Substitutions in a nanobody against a TfoX/Sxy family protein

The starting design was a 118-residue nanobody modelled against a mostly helical surface of a TfoX/Sxy family protein from Hyphomicrobiales. Nothing here was measured: the structures and effects on binding are a prediction model's guesses, though presumably reasonable ones.

Target sequence, possibly a single domain: MAVSKEFAECLREQFSVVPGSETRRMFGGVGVFRHGLMYALGTSGGRLAFKTDSETIPAFEAAHCEEWIHTRANGTTARMGYWYAPDYILDDPEAFEKWAFEAYVTAVRADSRKPAGKRKLK

Starting nanobody: QVQLVESGGGLVQAGGSLRLSCVVSGSISRRYVAGWYRQAPGKQRELVAAITSDGDPVYVDSVKGRFTISKDNAKKTVYLQMNSLKPEDTADYFCNLWAQGGRIRDVWGQGTQVTVSS

Computed backbone of the complex, before any changes:
Amino acid sequence: MAVSKEFAECLREQFSVVPGSETRRMFGGVGVFRHGLMYALGTSGGRLAFKTDSETIPAFEAAHCEEWIHTRANGTTARMGYWYAPDYILDDPEAFEKWAFEAYVTAVRADSRKPAGKRKLK
Amino acid sequence: QVQLVESGGGLVQAGGSLRLSCVVSGSISRRYVAGWYRQAPGKQRELVAAITSDGDPVYVDSVKGRFTISKDNAKKTVYLQMNSLKPEDTADYFCNLWAQGGRIRDVWGQGTQVTVSS
Repeated sequence: MAVSKEFAECLREQFSVVPGSETRRMFGGVGVFRHGLMYALGTSGGRLAFKTDSETIPAFEAAHCEEWIHTRANGTTARMGYWYAPDYILDDPEAFEKWAFEAYVTAVRADSRKPAGKRKLK
Repeated sequence: QVQLVESGGGLVQAGGSLRLSCVVSGSISRRYVAGWYRQAPGKQRELVAAITSDGDPVYVDSVKGRFTISKDNAKKTVYLQMNSLKPEDTADYFCNLWAQGGRIRDVWGQGTQVTVSS
């Protein structure tokens, strides 16, 4: 499924409140990066998801968000560590920045704790 | 209200060391990302290293193993220890703070020059 041009542009505009953020179209979606670290994505289904970990997942659960489950071409599924963004923040730039900030902190935490050969921030 | 003041730049021979300091004045939130960036003449500003308020650091590949970012919360200061300096590290170095909470989102210092001679 290709991501619509309109959805990709919408995400780029949405993330303009986060300093230094860039969107990149990817096969099947949109990646959202800050300084080389991906911290959010737009799924092929046209939904926004943030990078999460054990420290941030409780906030997503409290907001009644769902975990994004990636379905591979062969029908198997994977948990990628991303959860769908709460709907209410899409119209609230201050709330949006707060959730994006925590997702970026999560991406930094994940990268800082990887073995040297696995880090994404080059 | 929030201001960043860099210091510690200067002229150093290749292989030498410098320590940059970024002092934060004013009130900041408990949640932030602080970073050091650099800009050489004719080039765009690029990230060097960042550290979160939780203390997690990241580095670009060109400085890994040579530079260390750290912070001292009591002194409201972010440091960049630069070892094994190379001429290609020559640049104007800027401190940046992205603090959560709408009034103070993206603050920059005025920079401190680092010149590495061969």

Numbering runs sequentially along each chain, without an antibody scheme. Binder R31, V33, W98 and Q100 gathered around target F101, while T52 and V58 in CDR2 rested on target V108. Framework Y37 and L47 met target H35. Salt bridges joined binder R31, D54, D56 and R105 to target E102, R109, R113 and E97, respectively.

Step 1 combined P57A, Q100L and D106E, which were expected to enhance affinity. In CDR3, L100 kept the glutamine's contacts with target K98 and F101 and added E97, while E106 stayed on target P19. CDR2 position 57 only grazed the target before and after. Leucine may have suited the aromatic ring and nearby side-chain carbons, but no substitution could be credited alone. All three were carried forward into the running best.

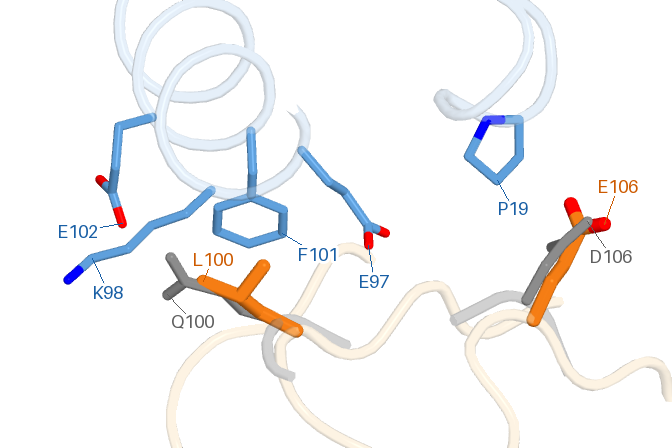
Q100L and D106E near target P19, E97, K98 and F101, with old side chains gray, new ones orange and target residues blue. Dashes in these pictures mark polar contacts in a single prediction; the description keeps to bonds found in a majority of the models.

In step 2, Y32L, V33I and V58F were expected to reduce affinity sharply. Binder V33 had lain against target F101 and Y104, and V58 against target L37, V108 and D111, while Y32 made little contact. The variant could not be placed reliably, so crowding at the two valine sites was only a possible explanation.

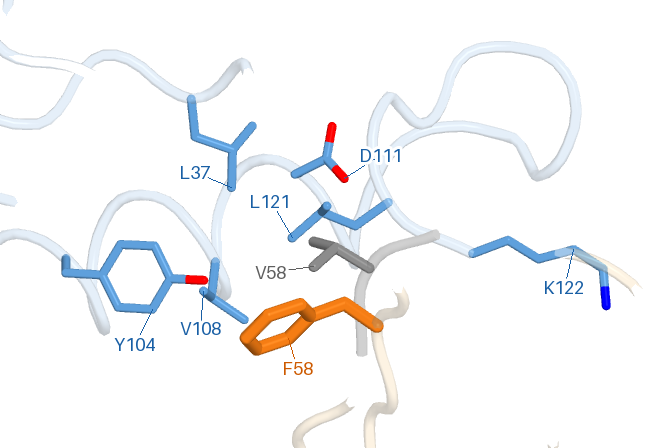
V58F near target L37, Y104, V108 and D111.

Step 3 brought Y32G, V58P and E106G, with a large expected reduction in affinity. Again no dependable pose emerged. The glycines removed an aromatic ring from CDR1 and the side chain resting on target P19, and proline may have distorted the binder backbone near target V108. These effects could not be separated.

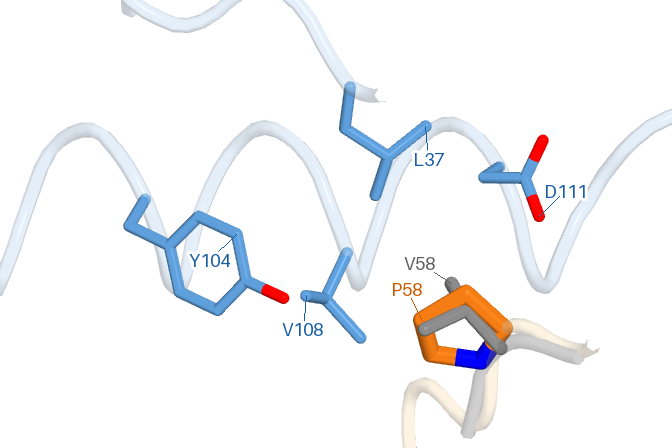
V58P, overlaid on the earlier pose, near target L37, V108 and D111.

R31K, D54S and D56S, in step 4, were expected to reduce affinity greatly. Binder K31 preserved the salt bridge to target E102, and S56 still lay against target R109. Binder S54, however, lost the aspartate's bridge to that arginine and found no stable partner, making this missing charge the likeliest cause.

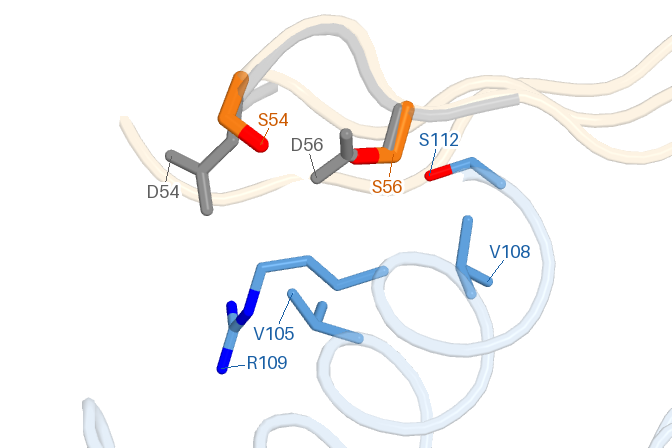
D54S and D56S near target V108, R109 and S112.

Step 5 introduced T52L, L100I and R105N, and affinity was expected to fall. Binder L52 kept target V105 and V108 and reached R109, but I100 and N105 both let go of target E97, as did the hydrogen bond from binder W98. A new salt bridge from binder R103 to that glutamate apparently did not compensate for the combined changes.

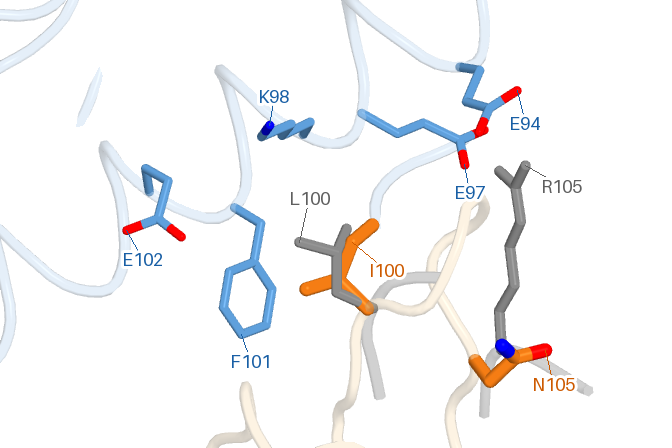
L100I and R105N near target E97, K98 and F101.

Step 6, D56P alone, was expected to leave affinity about the same. Proline lay against target R109, as the aspartate had, and also touched V108. This CDR2 position seemed not to need its negative charge, but the running best kept D56.

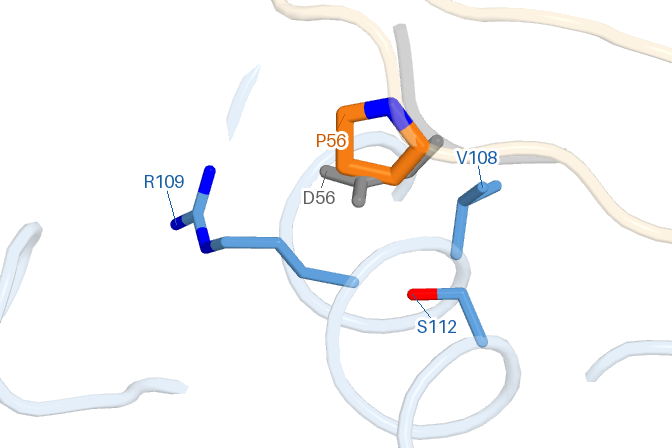
D56P near target V108, R109 and S112.

With D56G in step 7, expected affinity again hardly moved. Glycine gave up the packing against target R109 and only brushed V108 and S112, while binder D54 came near the like-charged target E55. The side chain at 56 thus appeared dispensable, though the substitution was not kept.

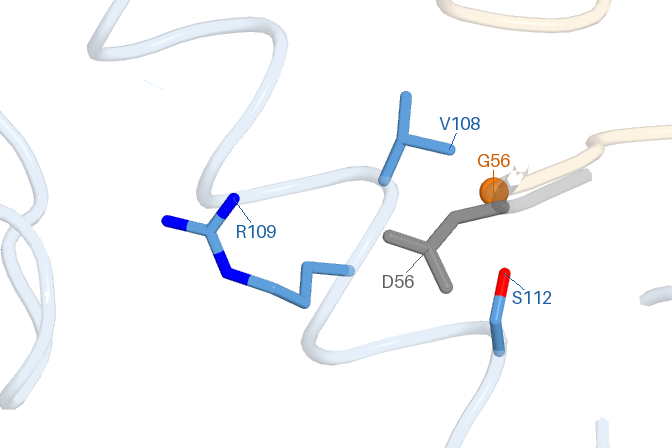
D56G near target V108, R109 and S112.

Step 8 made Y32V in CDR1, which was expected to reduce affinity steeply. Both residues merely skimmed target F101, yet binder T52 lost target V105, and binder D54 lost its bridge to target R109 and approached E55. Those distant changes suggested that the tyrosine supported the arrangement of the binding loops.

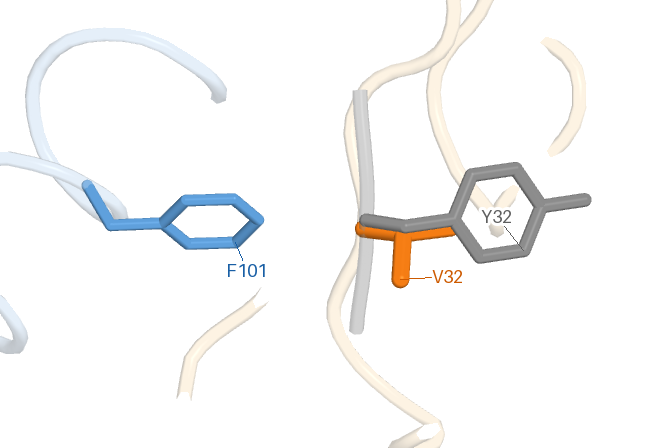
Y32V beside target F101.

For Y32R, D56E and L100H in step 9, a large reduction in affinity was expected. Binder E56 gained a hydrogen bond to target S112 and a salt bridge to R113, whereas H100 lost the leucine's contact with target E97. Binder R32 remained marginal to the interface. Given step 8, removing the tyrosine plausibly outweighed the added polar contacts.

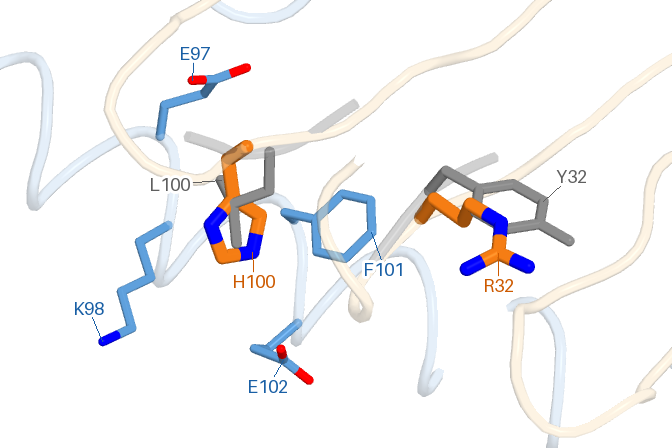
L100H and Y32R near target E97, K98 and F101.

Step 10 tested Y32G by itself, and it was expected to reduce affinity severely. The faint contact with target F101 persisted. Binder D54 drew near target E55, but that had happened without cost in step 7. The contacts did not explain the result, leaving a structural role for the tyrosine as a reasonable inference.

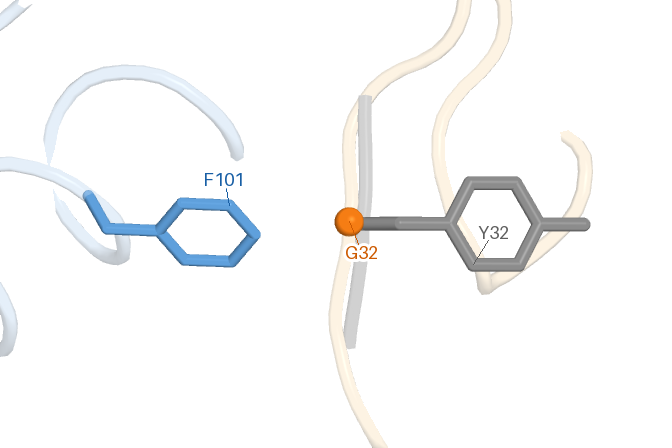
Y32G beside target F101.

In step 11, T52K, Y59H and R105G were expected to cut affinity heavily. The model found no convincing placement. Lysine put a long, positive side chain where threonine had met target V105 and V108, close to R109, and glycine removed a salt-bridge partner for target E97. Binder Y59 had made no lasting contact, but could not be ruled out.

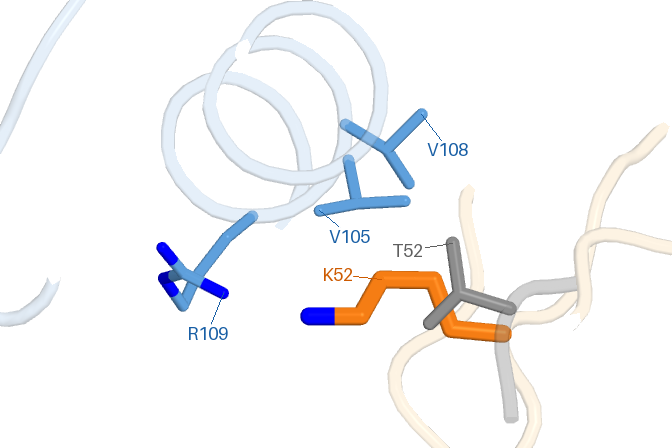
T52K near target V105, V108 and R109.

Step 12 was R105H, with essentially no change in expected affinity. Histidine lost the salt bridge to target E97 and scarcely reached it. That bridge therefore looked optional, which pointed toward the other substitutions in steps 5 and 11. The running best retained R105.

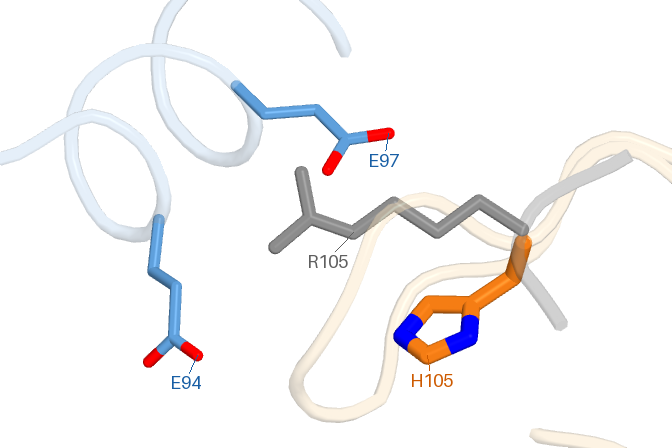
R105H near target E94 and E97.

T52D, Y59F and L100Y made up step 13 and were expected to reduce affinity greatly. Binder D52 withdrew from target V108 and only grazed V105, Y100 held target K98 and F101 but not E97, and position 59 stayed out of contact. Binder E106 gained a bridge to target R34, but D54 lost its bridge and W98 its hydrogen bond. A carboxylate beside two valines seemed a poor match, although it was not tested alone.

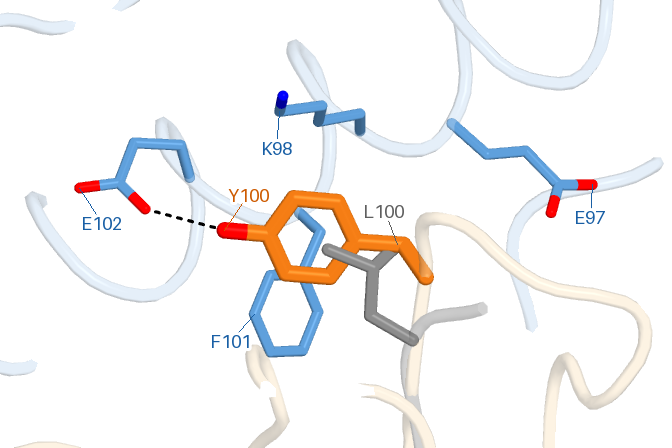
L100Y near target E97, K98 and F101.

Step 14, D54H, was expected to bring a steep reduction in affinity. The salt bridge to target R109 disappeared, and histidine made no consistent contact in its place. Together with the serine in step 4, this suggested that CDR2 depended on a negative charge here.

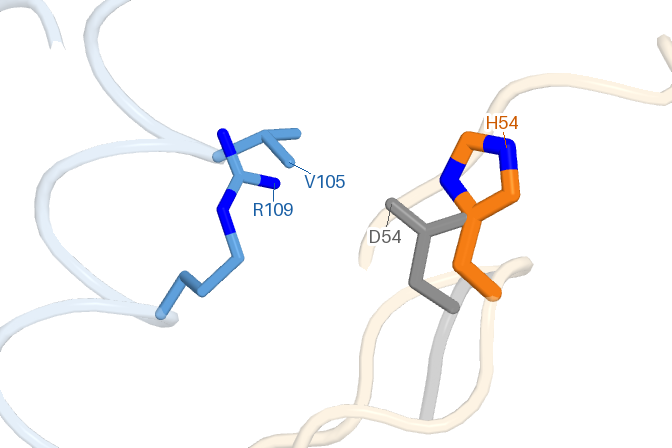
D54H near target V105 and R109.

Step 15 joined R31L, V33A and D56S, and expected affinity dropped sharply. No trustworthy pose was obtained. Leucine could not replace the arginine's bridge to target E102, and alanine offered less surface to target F101 and Y104. Since binder position 56 had tolerated other changes, the CDR1 pair seemed more likely responsible.

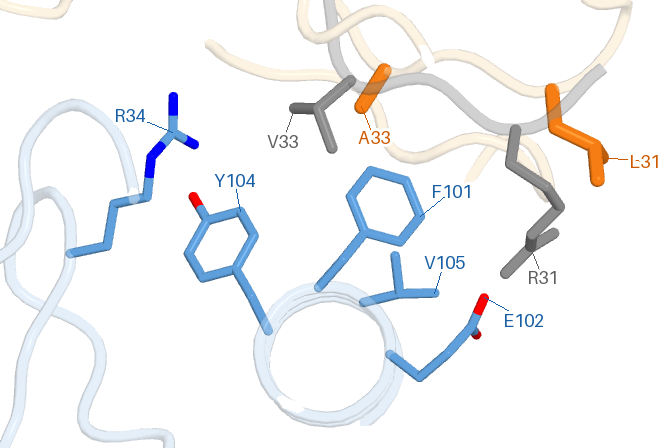
V33A and R31L, overlaid on the earlier pose, near target F101, E102 and Y104.

In step 16, W98L in CDR3 was expected to enhance affinity. Tryptophan had spanned target V18, P19, R34, F101 and Y104 and hydrogen-bonded to E97; leucine kept only P19 and F101. Binder L100 also left target E97, but binder R103 now lay along target E94 and E97 and formed a salt bridge with the latter. The smaller side chain may have let the loop settle against this acidic patch. The variant became the running best.

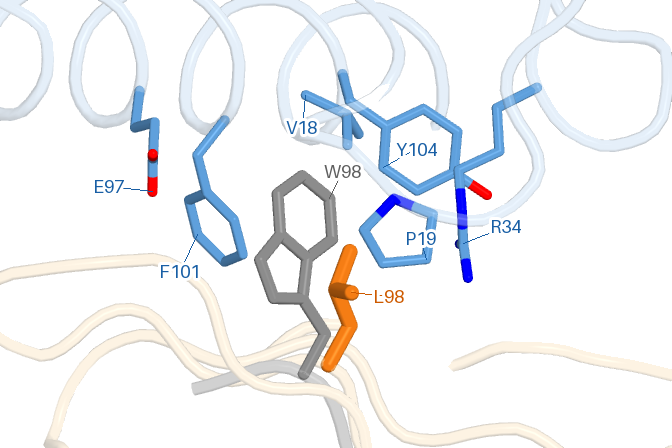
W98L near target V18, P19, R34, E97, F101 and Y104.

Step 17 added L100F, which was expected to leave affinity much as it was. Phenylalanine kept target K98 and F101 and reached E97. Binder L98 gained target Y104 while binder V33 lost target F101, an apparently even exchange. L100 stayed.

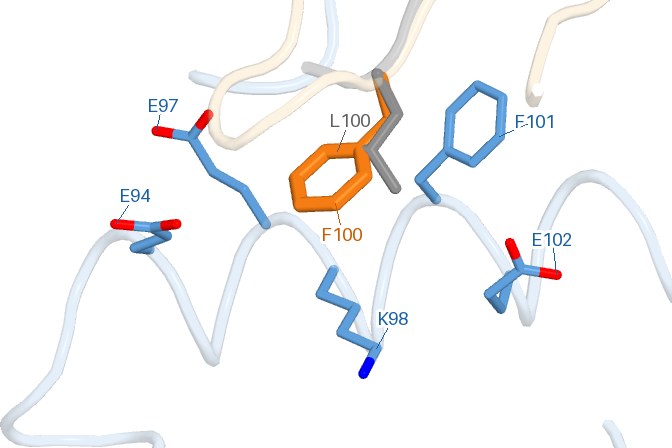
L100F near target E97, K98 and F101.

From V58R, L98D and R103H in step 18, a large reduction in affinity was expected. The variant had no reliable pose. Charges replaced the hydrophobic side chains that had met target V108 and F101, and histidine was probably a weaker partner than arginine for target E97. Any of these could have contributed.

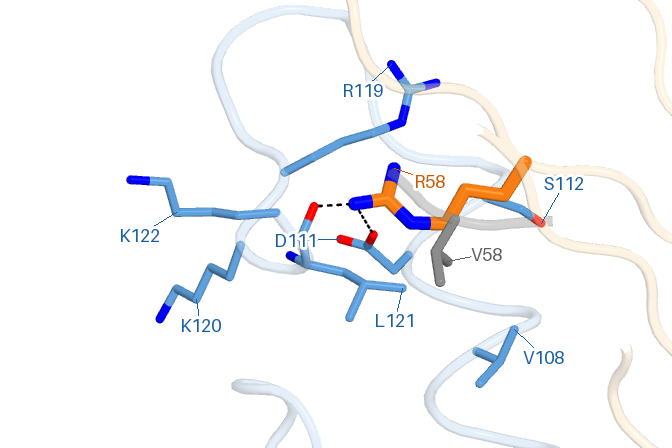
V58R near target V108, D111 and S112.

Step 19, R103P, was expected to reduce affinity greatly. Proline lost the contact with target E94 and the bridge to E97, which it only brushed. Binder L98 gained target R34 and Y104, but binder V33 and L47 slipped from target F101 and H35, respectively. Both the lost charge and a constrained CDR3 backbone were plausible causes.

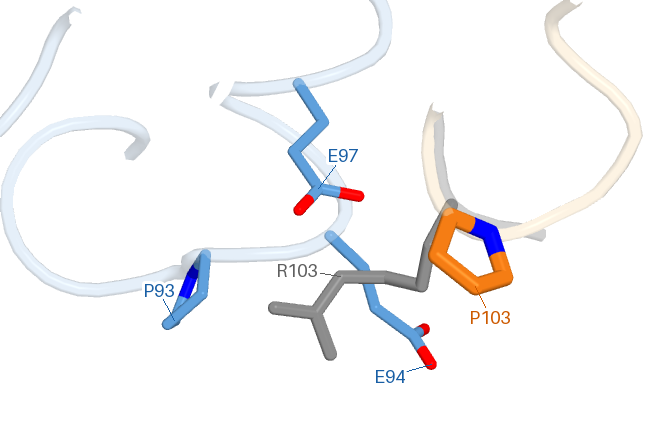
R103P near target P93, E94 and E97.

The best design overall came from step 16 and carried P57A, W98L, Q100L and D106E. Together these were expected to enhance affinity greatly over the start, and the interface was modelled with confidence.

Final nanobody: QVQLVESGGGLVQAGGSLRLSCVVSGSISRRYVAGWYRQAPGKQRELVAAITSDGDAVYVDSVKGRFTISKDNAKKTVYLQMNSLKPEDTADYFCNLLALGGRIREVWGQGTQVTVSS

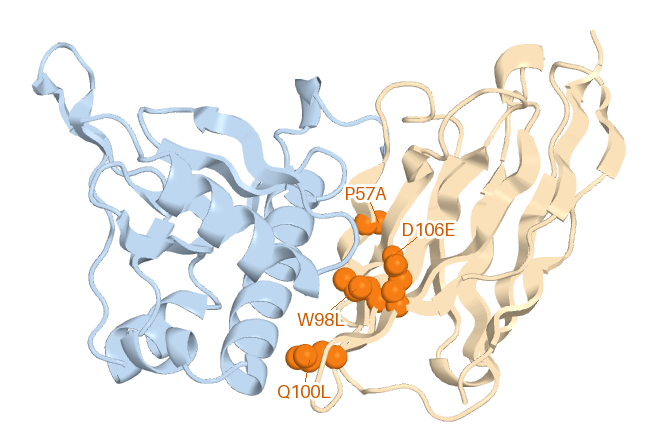
The final complex, with the target pale blue, the binder pale orange and side chains that differ from the start as orange spheres.

The predictions favored hydrophobic packing flanked by matched charges. Around target F101, that meant binder V33, leucine over tryptophan at 98, and leucine or phenylalanine at 100. Near target V108, the compact, uncharged binder T52 and V58 were favored, though their replacements came only in combinations. Single substitutions best supported the salt bridges from binder D54 to target R109 and from binder R103 to target E97. The final model also paired binder R31 with target E102, E106 with target R34, Y37 with target H35 and the I104 backbone with target E97.

Binder positions 56 and 105 tolerated some change. The predictions argued against removing the acid at 54, putting proline at 103 and, less directly, placing charges at 52, 58 or 98. They also consistently favored keeping binder Y32, even though it hardly touched the target.